User: The target is the C-terminal ligand-binding domain-containing protein of a TetR/AcrR family transcriptional regulator from Actinomycetes: MNADAAPSPRPRRGRRRDESKDVAALEAALKLLATEGLAGFSMDRVAAAAGISKVTMYTRWPSKTELIGAALNHLQVDHVPAPTGNVRDDLVAHLEAMRVQYEESGGMGIVGNCLADEPSSGELLAIVRRSTLLPRRAHFAQVLHAGIGRGELSPDLDVERATSMLVGQLYADHLAGLEVCPGWAEAVVDGALAGLAPRA
The starting binder is a nanobody: QVQLQESGGGLVQAGGSLRLSCAASGSIDSFDLNGWYRQAPGKQRELVAVIYLDVPLSADSVKGRFTISRDNAKNTVYLQMDSLRPEDTAVYYCNALISKGSNQQYWGQGTQVTVSS

Structure prediction before any mutation:
Amino acid sequence: MNADAAPSPRPRRGRRRDESKDVAALEAALKLLATEGLAGFSMDRVAAAAGISKVTMYTRWPSKTELIGAALNHLQVDHVPAPTGNVRDDLVAHLEAMRVQYEESGGMGIVGNCLADEPSSGELLAIVRRSTLLPRRAHFAQVLHAGIGRGELSPDLDVERATSMLVGQLYADHLAGLEVCPGWAEAVVDGALAGLAPRA
Amino acid sequence: QVQLQESGGGLVQAGGSLRLSCAASGSIDSFDLNGWYRQAPGKQRELVAVIYLDVPLSADSVKGRFTISRDNAKNTVYLQMDSLRPEDTAVYYCNALISKGSNQQYWGQGTQVTVSS
């Protein structure tokens, strides 16, 4: 018998369509944050861009702050590469994943708008820091700690500085207008680890 | 000189809970990063959880069951261990890193956790 039998649609696909509207709202919110910042962000604009009613949106997210938090959580910063047990390879994978996520989500625009907002309120930066920036740094720190625990890295390694060097390169290169070429993540990791190795 | 002292270990039935404490003898304000590690007999030491600038993370092997936390007022780091399994049996060590000034890492002496089936 051939593969002629097609499965019929099931009610479970209806539930996924409902979640699809939620995702559309969160992605629209991220895009507005990246392109227009907090000043251009409104619940009405998100609802319009996502094709949902304002009433439906307030039922899901009762406030602008809750919608922004949900949108940032949708970036799934905690969805990290599977550990290989090698600290260099794991740092490279995490850094490459960060680079890709920033490219796909407009992350540089979001960070830029956080900085622009900071002199007047700092509200956007506080939300973004809590929802994405600090969790990302914690993931790098966890990889470095695991490497220290396995004896792959010196226990004298300055983990906070290493984390800043790893994360910071993406921002610095972007601001300088430098293109990220193949091997970029490896070079960043190798430089950070070599530069912070104990010298006695 | 900072000293770390673990407590709260012991014998517990599978499915049970324990809360480990790690008290610091110096100012914990200078610790940017705290961790819990464990080592079972014949195994390598492995990271269990870390807390970085008040952001807690648990290793994949214990995610959803173990939670690290910190109380700066008490100079104490905690590891809440729920839904314990026999494979969680190990000596648990707390760790603290100071990145300001001296780049020093501190370890506790360890506390035994034994989970019986």
What is the site like?

Model: It spans helical residues from L134 to R150, the loop from P155 to D158, and V159 and E160 in the next helix, with D78 and P83 nearby. Numbering is sequential along each chain, without an antibody scheme. Every structure and binding outcome here is computed rather than measured.

User: Call the best design so far the reference. Is the D29S+V55H variant a stronger binder than the start?

Model: No, it is predicted to be weaker. Neither design has a reliable pose, so contacts cannot explain this, and the CDR1 and CDR2 replacements cannot be judged separately.

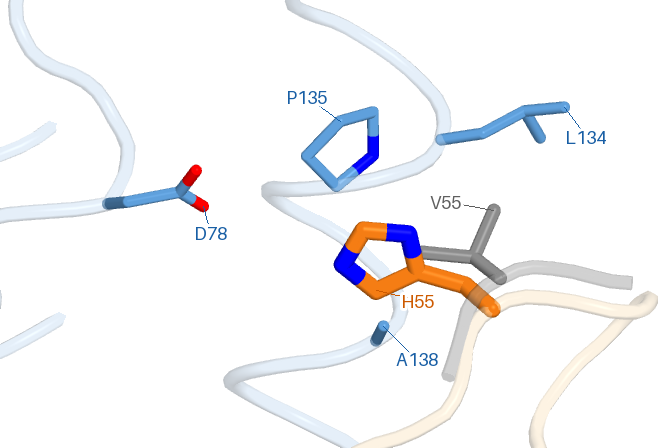
V55H near target D78, L134, P135 and A138, with the old side chain gray, the new one orange and target residues blue. In every panel, a dashed line is a polar contact in that particular model; only those that persist from model to model count as bonds in the text.

User: Does Q105L outperform the reference?

Model: No, it is expected to underperform. A CDR3 amide becomes a hydrocarbon, but the binder's placement stays uncertain, leaving no structural explanation.

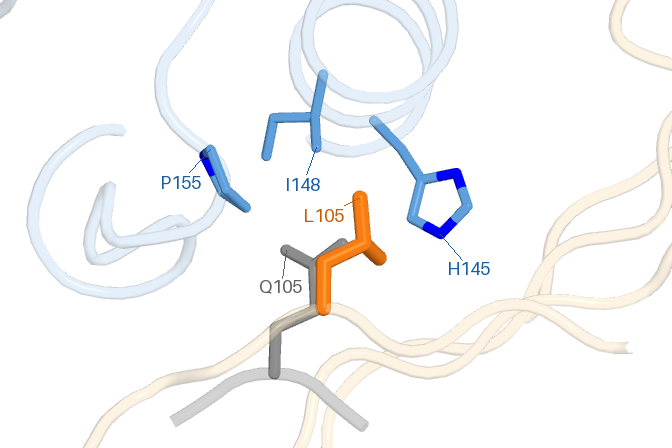
Q105L with target H145, I148 and P155.

User: Does V55Y make the nanobody bind better?

Model: Yes, predicted binding goes up. A defined pose appears, with this CDR2 tyrosine lying against target P135 and A138 and hydrogen bonding to D78. Its broad ring plausibly covers helical surface that valine cannot reach. V55Y joins the reference.

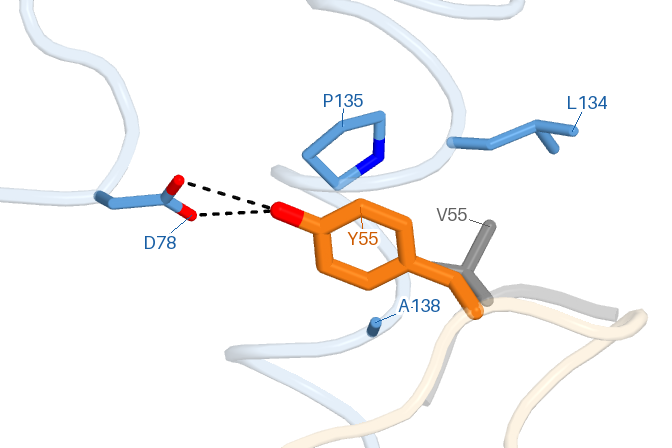
V55Y with target D78, L134, P135 and A138.

User: Does Y55M weaken the interaction?

Model: Yes, the modelled interaction is far weaker. Tyrosine's contacts with target D78, P135 and A138 give way to an uncertain pose. A flexible chain seems a poor substitute for the flat ring, so Y55 stays.

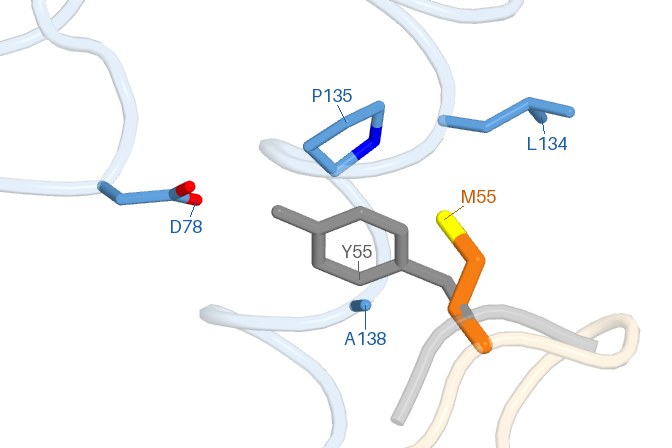
Y55M with target D78, L134, P135 and A138.

User: Is L33D likely to strengthen binding?

Model: Yes, the predicted gain is large. The CDR1 leucine has no consistent partner, whereas aspartate hydrogen bonds to target H145 and nestles against it and V159. A short carboxylate probably suits the histidine. Binder Q44 also gains packing and a hydrogen bond to the backbone at target R150, and binder L97 meets target D158. L33D is carried forward.

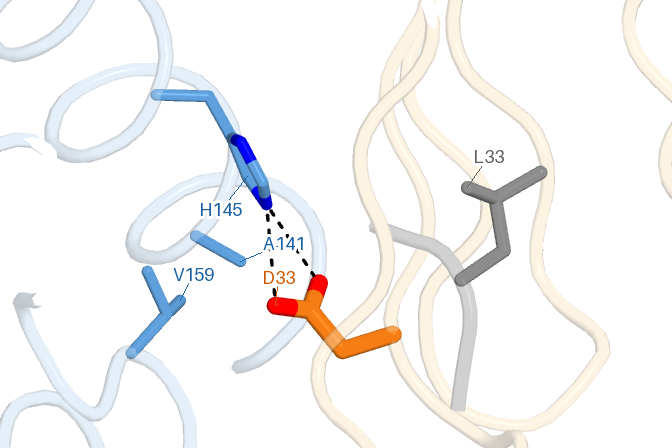
L33D with target A141, H145 and V159, the old binder laid onto the new pose.

User: How does D33S compare with the reference in affinity?

Model: It falls far short in the predictions. Serine still hydrogen bonds to target H145 but loses the packing there and on V159. The bond to target R150 and packing against L134 and E160 also go. A hydrogen bond alone appears insufficient; aspartate's charge or shape may matter.

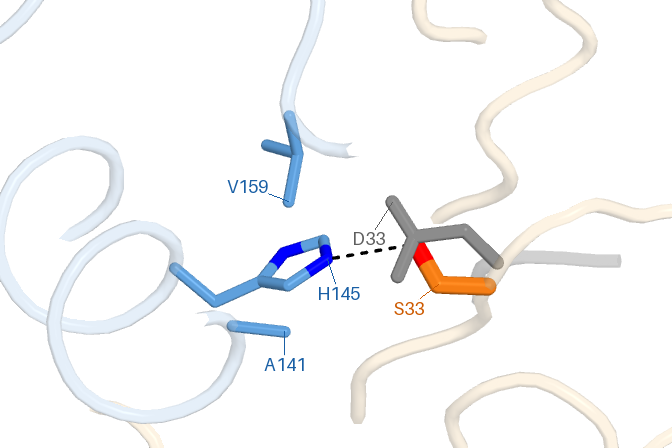
D33S with target A141, H145 and V159.

User: Is the Q105N variant a stronger binder?

Model: No, it is computed to be equivalent. Glutamine touches target P155 and D156 and bonds to the L157 backbone. The shorter asparagine gives up P155 but adds a bond to the D156 backbone. Either amide seems to suit this loop, and the reference is unchanged.

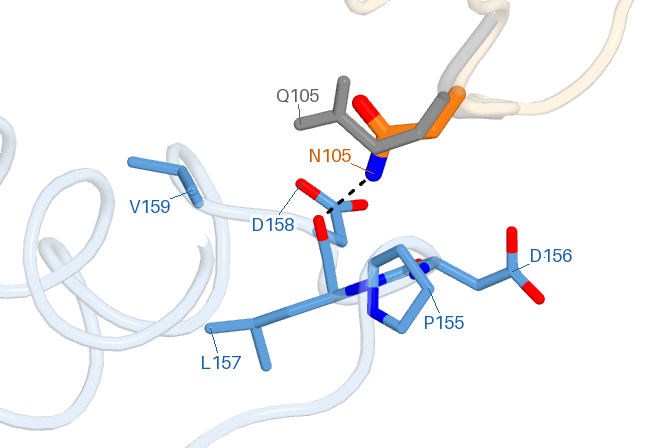
Q105N with target P155 through V159.

User: Does N103A outperform the reference?

Model: No, it is predicted to underperform. In CDR3, alanine still touches target D158 but cannot donate asparagine's hydrogen bond to it. That bond may steady the wider interface, since binder L53 also leaves target L134, and binder L97 leaves target D158 and E160.

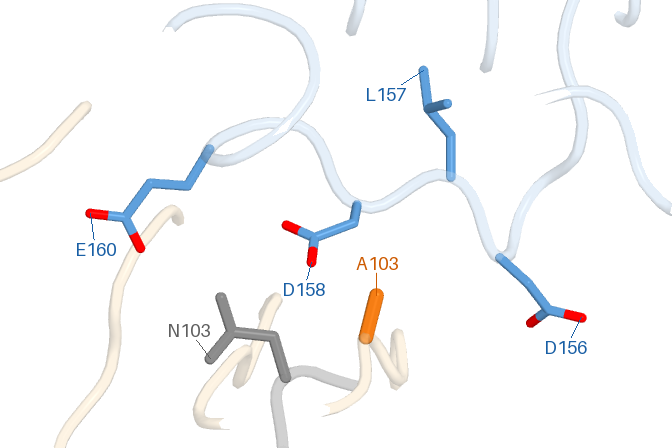
N103A with target D156, L157, D158 and E160.

User: Does D32T improve binding?

Model: No, modelled binding stays about the same. The CDR1 aspartate sits near target E160, another negative charge, while threonine hydrogen bonds to it. That looks favorable, so the contacts do not explain the tie. D32 stays.

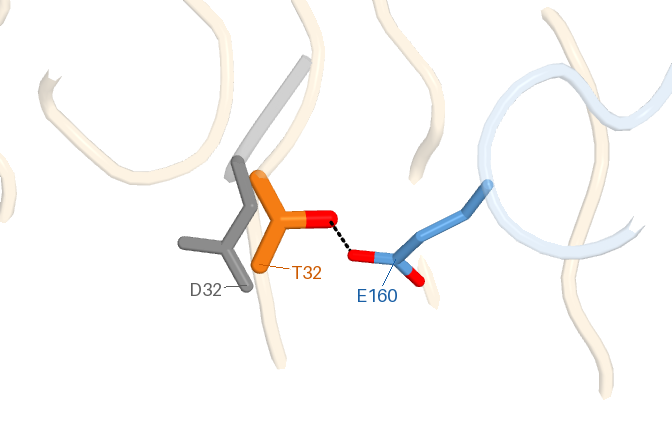
D32T with target E160.

User: Does N103A+Q104R weaken the interaction?

Model: Yes, it is expected to. Alanine again loses the hydrogen bond to target D158, and binder Q44, L53 and L97 each lose a contact. Neither side chain at binder position 104 engages the target consistently, so N103A, unfavorable alone, could account for the decline.

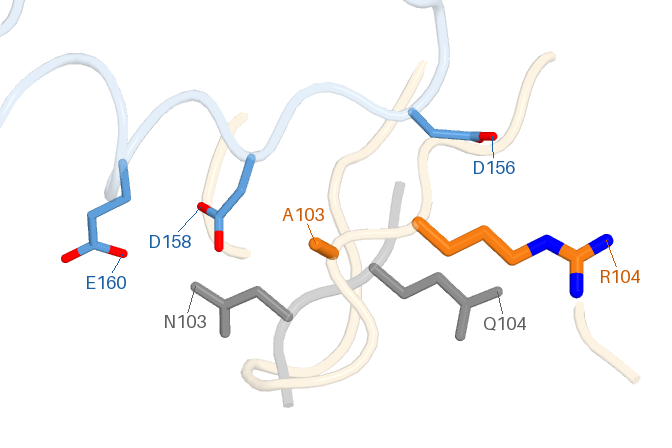
N103A+Q104R with target D156, D158 and E160.

User: Is L53Y+Q105N likely to strengthen binding?

Model: Yes, according to the predictions, and both enter the reference. In CDR2, tyrosine rests on target L134 as leucine does. Binder N105 keeps the contact with target D156 and the L157 backbone bond, and trades packing on P155 for a bond to its backbone. Binder D32 is also no longer close to target E160. Since Q105N alone is neutral, the gain probably comes from the larger ring or from the pairing.

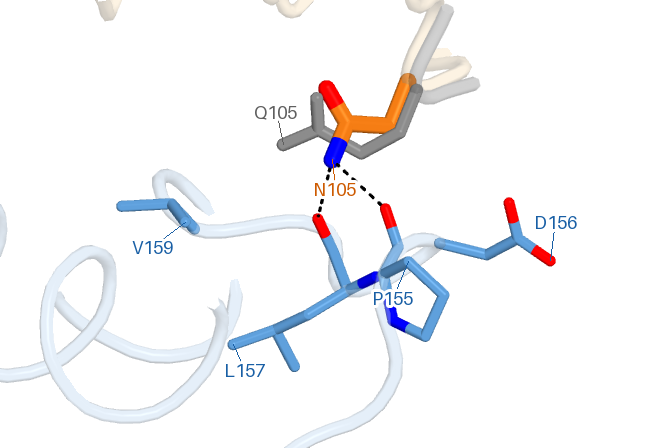
Q105N with target P155, D156, L157 and V159.

User: How does Y53W compare in affinity?

Model: Its computed affinity closely matches the reference, which keeps Y53. Tryptophan exchanges packing on target L134 for a hydrogen bond to E160, while binder R45 reaches target G149. These changes may offset one another.

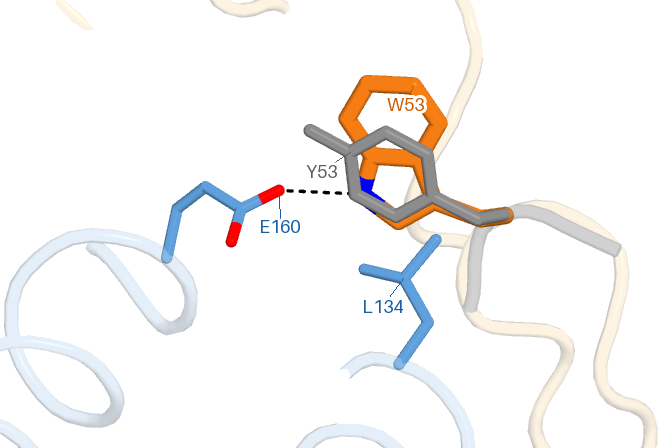
Y53W with target L134 and E160.

User: Is the Y53R+Y55F variant a stronger binder?

Model: No, it is predicted to be equivalent and is not kept. Arginine retains target L134 and adds a salt bridge to E160, and binder R45 again meets target G149. Binder Y55, by now without its bond to target D78, covers target P135 and A138; phenylalanine shifts to R130, L134 and P135. The hydroxyl may be dispensable, though arginine could mask a loss.

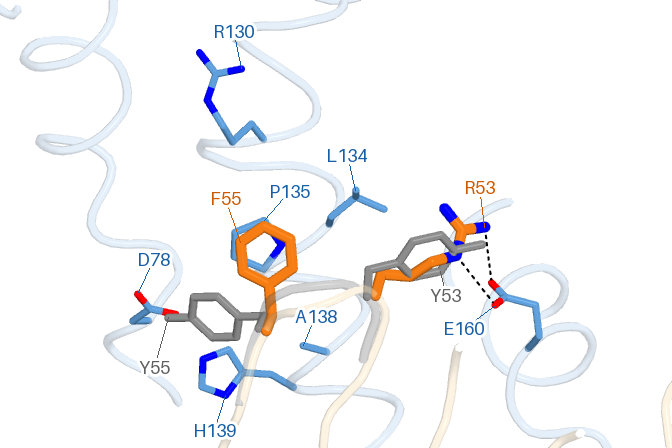
Y53R+Y55F with target residues including R130, L134, P135, A138 and E160.

User: Does L97Q outperform the reference?

Model: No, they are expected to perform alike. The CDR3 leucine leans on target D158 and E160; glutamine instead touches V159 and bonds to the L157 and V159 backbones. Binder S99 gains contact with target E160, but binder D33, N103 and N105 each lose an interaction, perhaps cancelling the benefit. L97 stays.

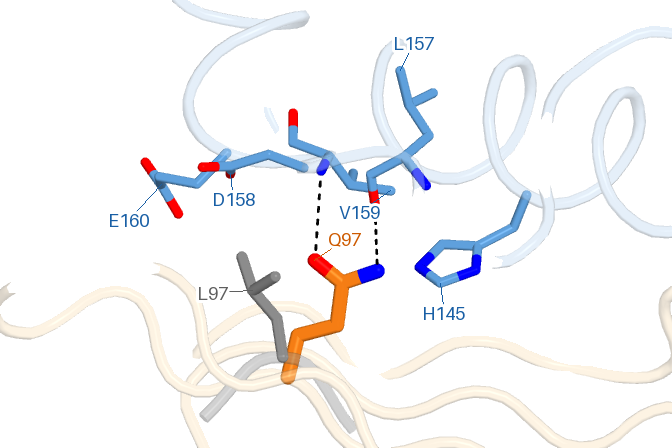
L97Q with target H145 and L157 through E160.

User: Does D54N+L57I make it bind better?

Model: No, predicted binding is about the same, and neither is kept. In CDR2, position 54 has no lasting target contact either way. Isoleucine covers target A138, H139 and Q142 just as leucine does, suggesting either shape fits, although the backbone of binder S58 loses its bond to target Q142.

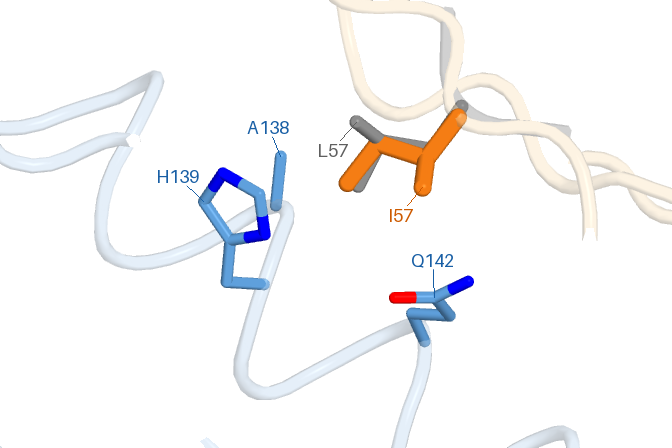
L57I with target A138, H139 and Q142.

User: Does Y55F+L97M weaken the interaction?

Model: No, the modelled interaction is essentially unaffected, and the reference stands. The ring again moves from target P135 and A138 to R130, L134 and P135. Methionine keeps target D158 and swaps E160 for V159, which binder D33 stops touching. Packing seems merely redistributed.

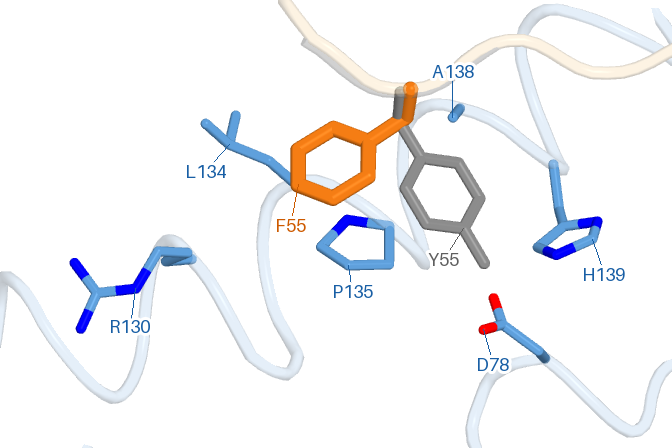
Y55F with target residues including R130, L134, P135 and A138.

User: Which design is best overall?

Model: The one carrying L33D+L53Y+V55Y+Q105N: QVQLQESGGGLVQAGGSLRLSCAASGSIDSFDDNGWYRQAPGKQRELVAVIYYDYPLSADSVKGRFTISRDNAKNTVYLQMDSLRPEDTAVYYCNALISKGSNQNYWGQGTQVTVSS
It has a confidently modelled interface and is predicted to bind far better than the start.

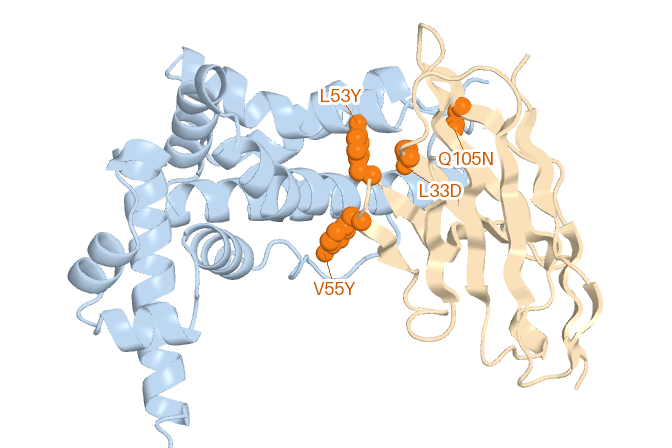
The final complex, with the target pale blue, the binder pale orange and side chains that differ from the start as orange spheres.

User: What does this target want from a binder?

Model: The predictions favor aspartate at binder position 33, facing target H145, and a six-membered aromatic ring at 55, over target P135. They favor tyrosine at 53, beside target L134, with tryptophan tolerated. Along the target's P155 to D158 loop they favor amides: binder N103, plus asparagine or glutamine at 105. Binder position 57 appears to accept leucine or isoleucine, and 97 leucine, glutamine or methionine.

Unvaried binder residues also carry the interface. Y52 hydrogen bonds to target R137 and E160; binder Y37, L47 and V50 surround target H145; and binder Q44, S58 and W107 engage target R150, Q142 and P155, respectively.

The predictions disfavor serine or leucine at binder position 33, methionine or valine at 55, alanine at 103 and leucine at 105. Extra polar bonds to target E160 bring no clear predicted gain.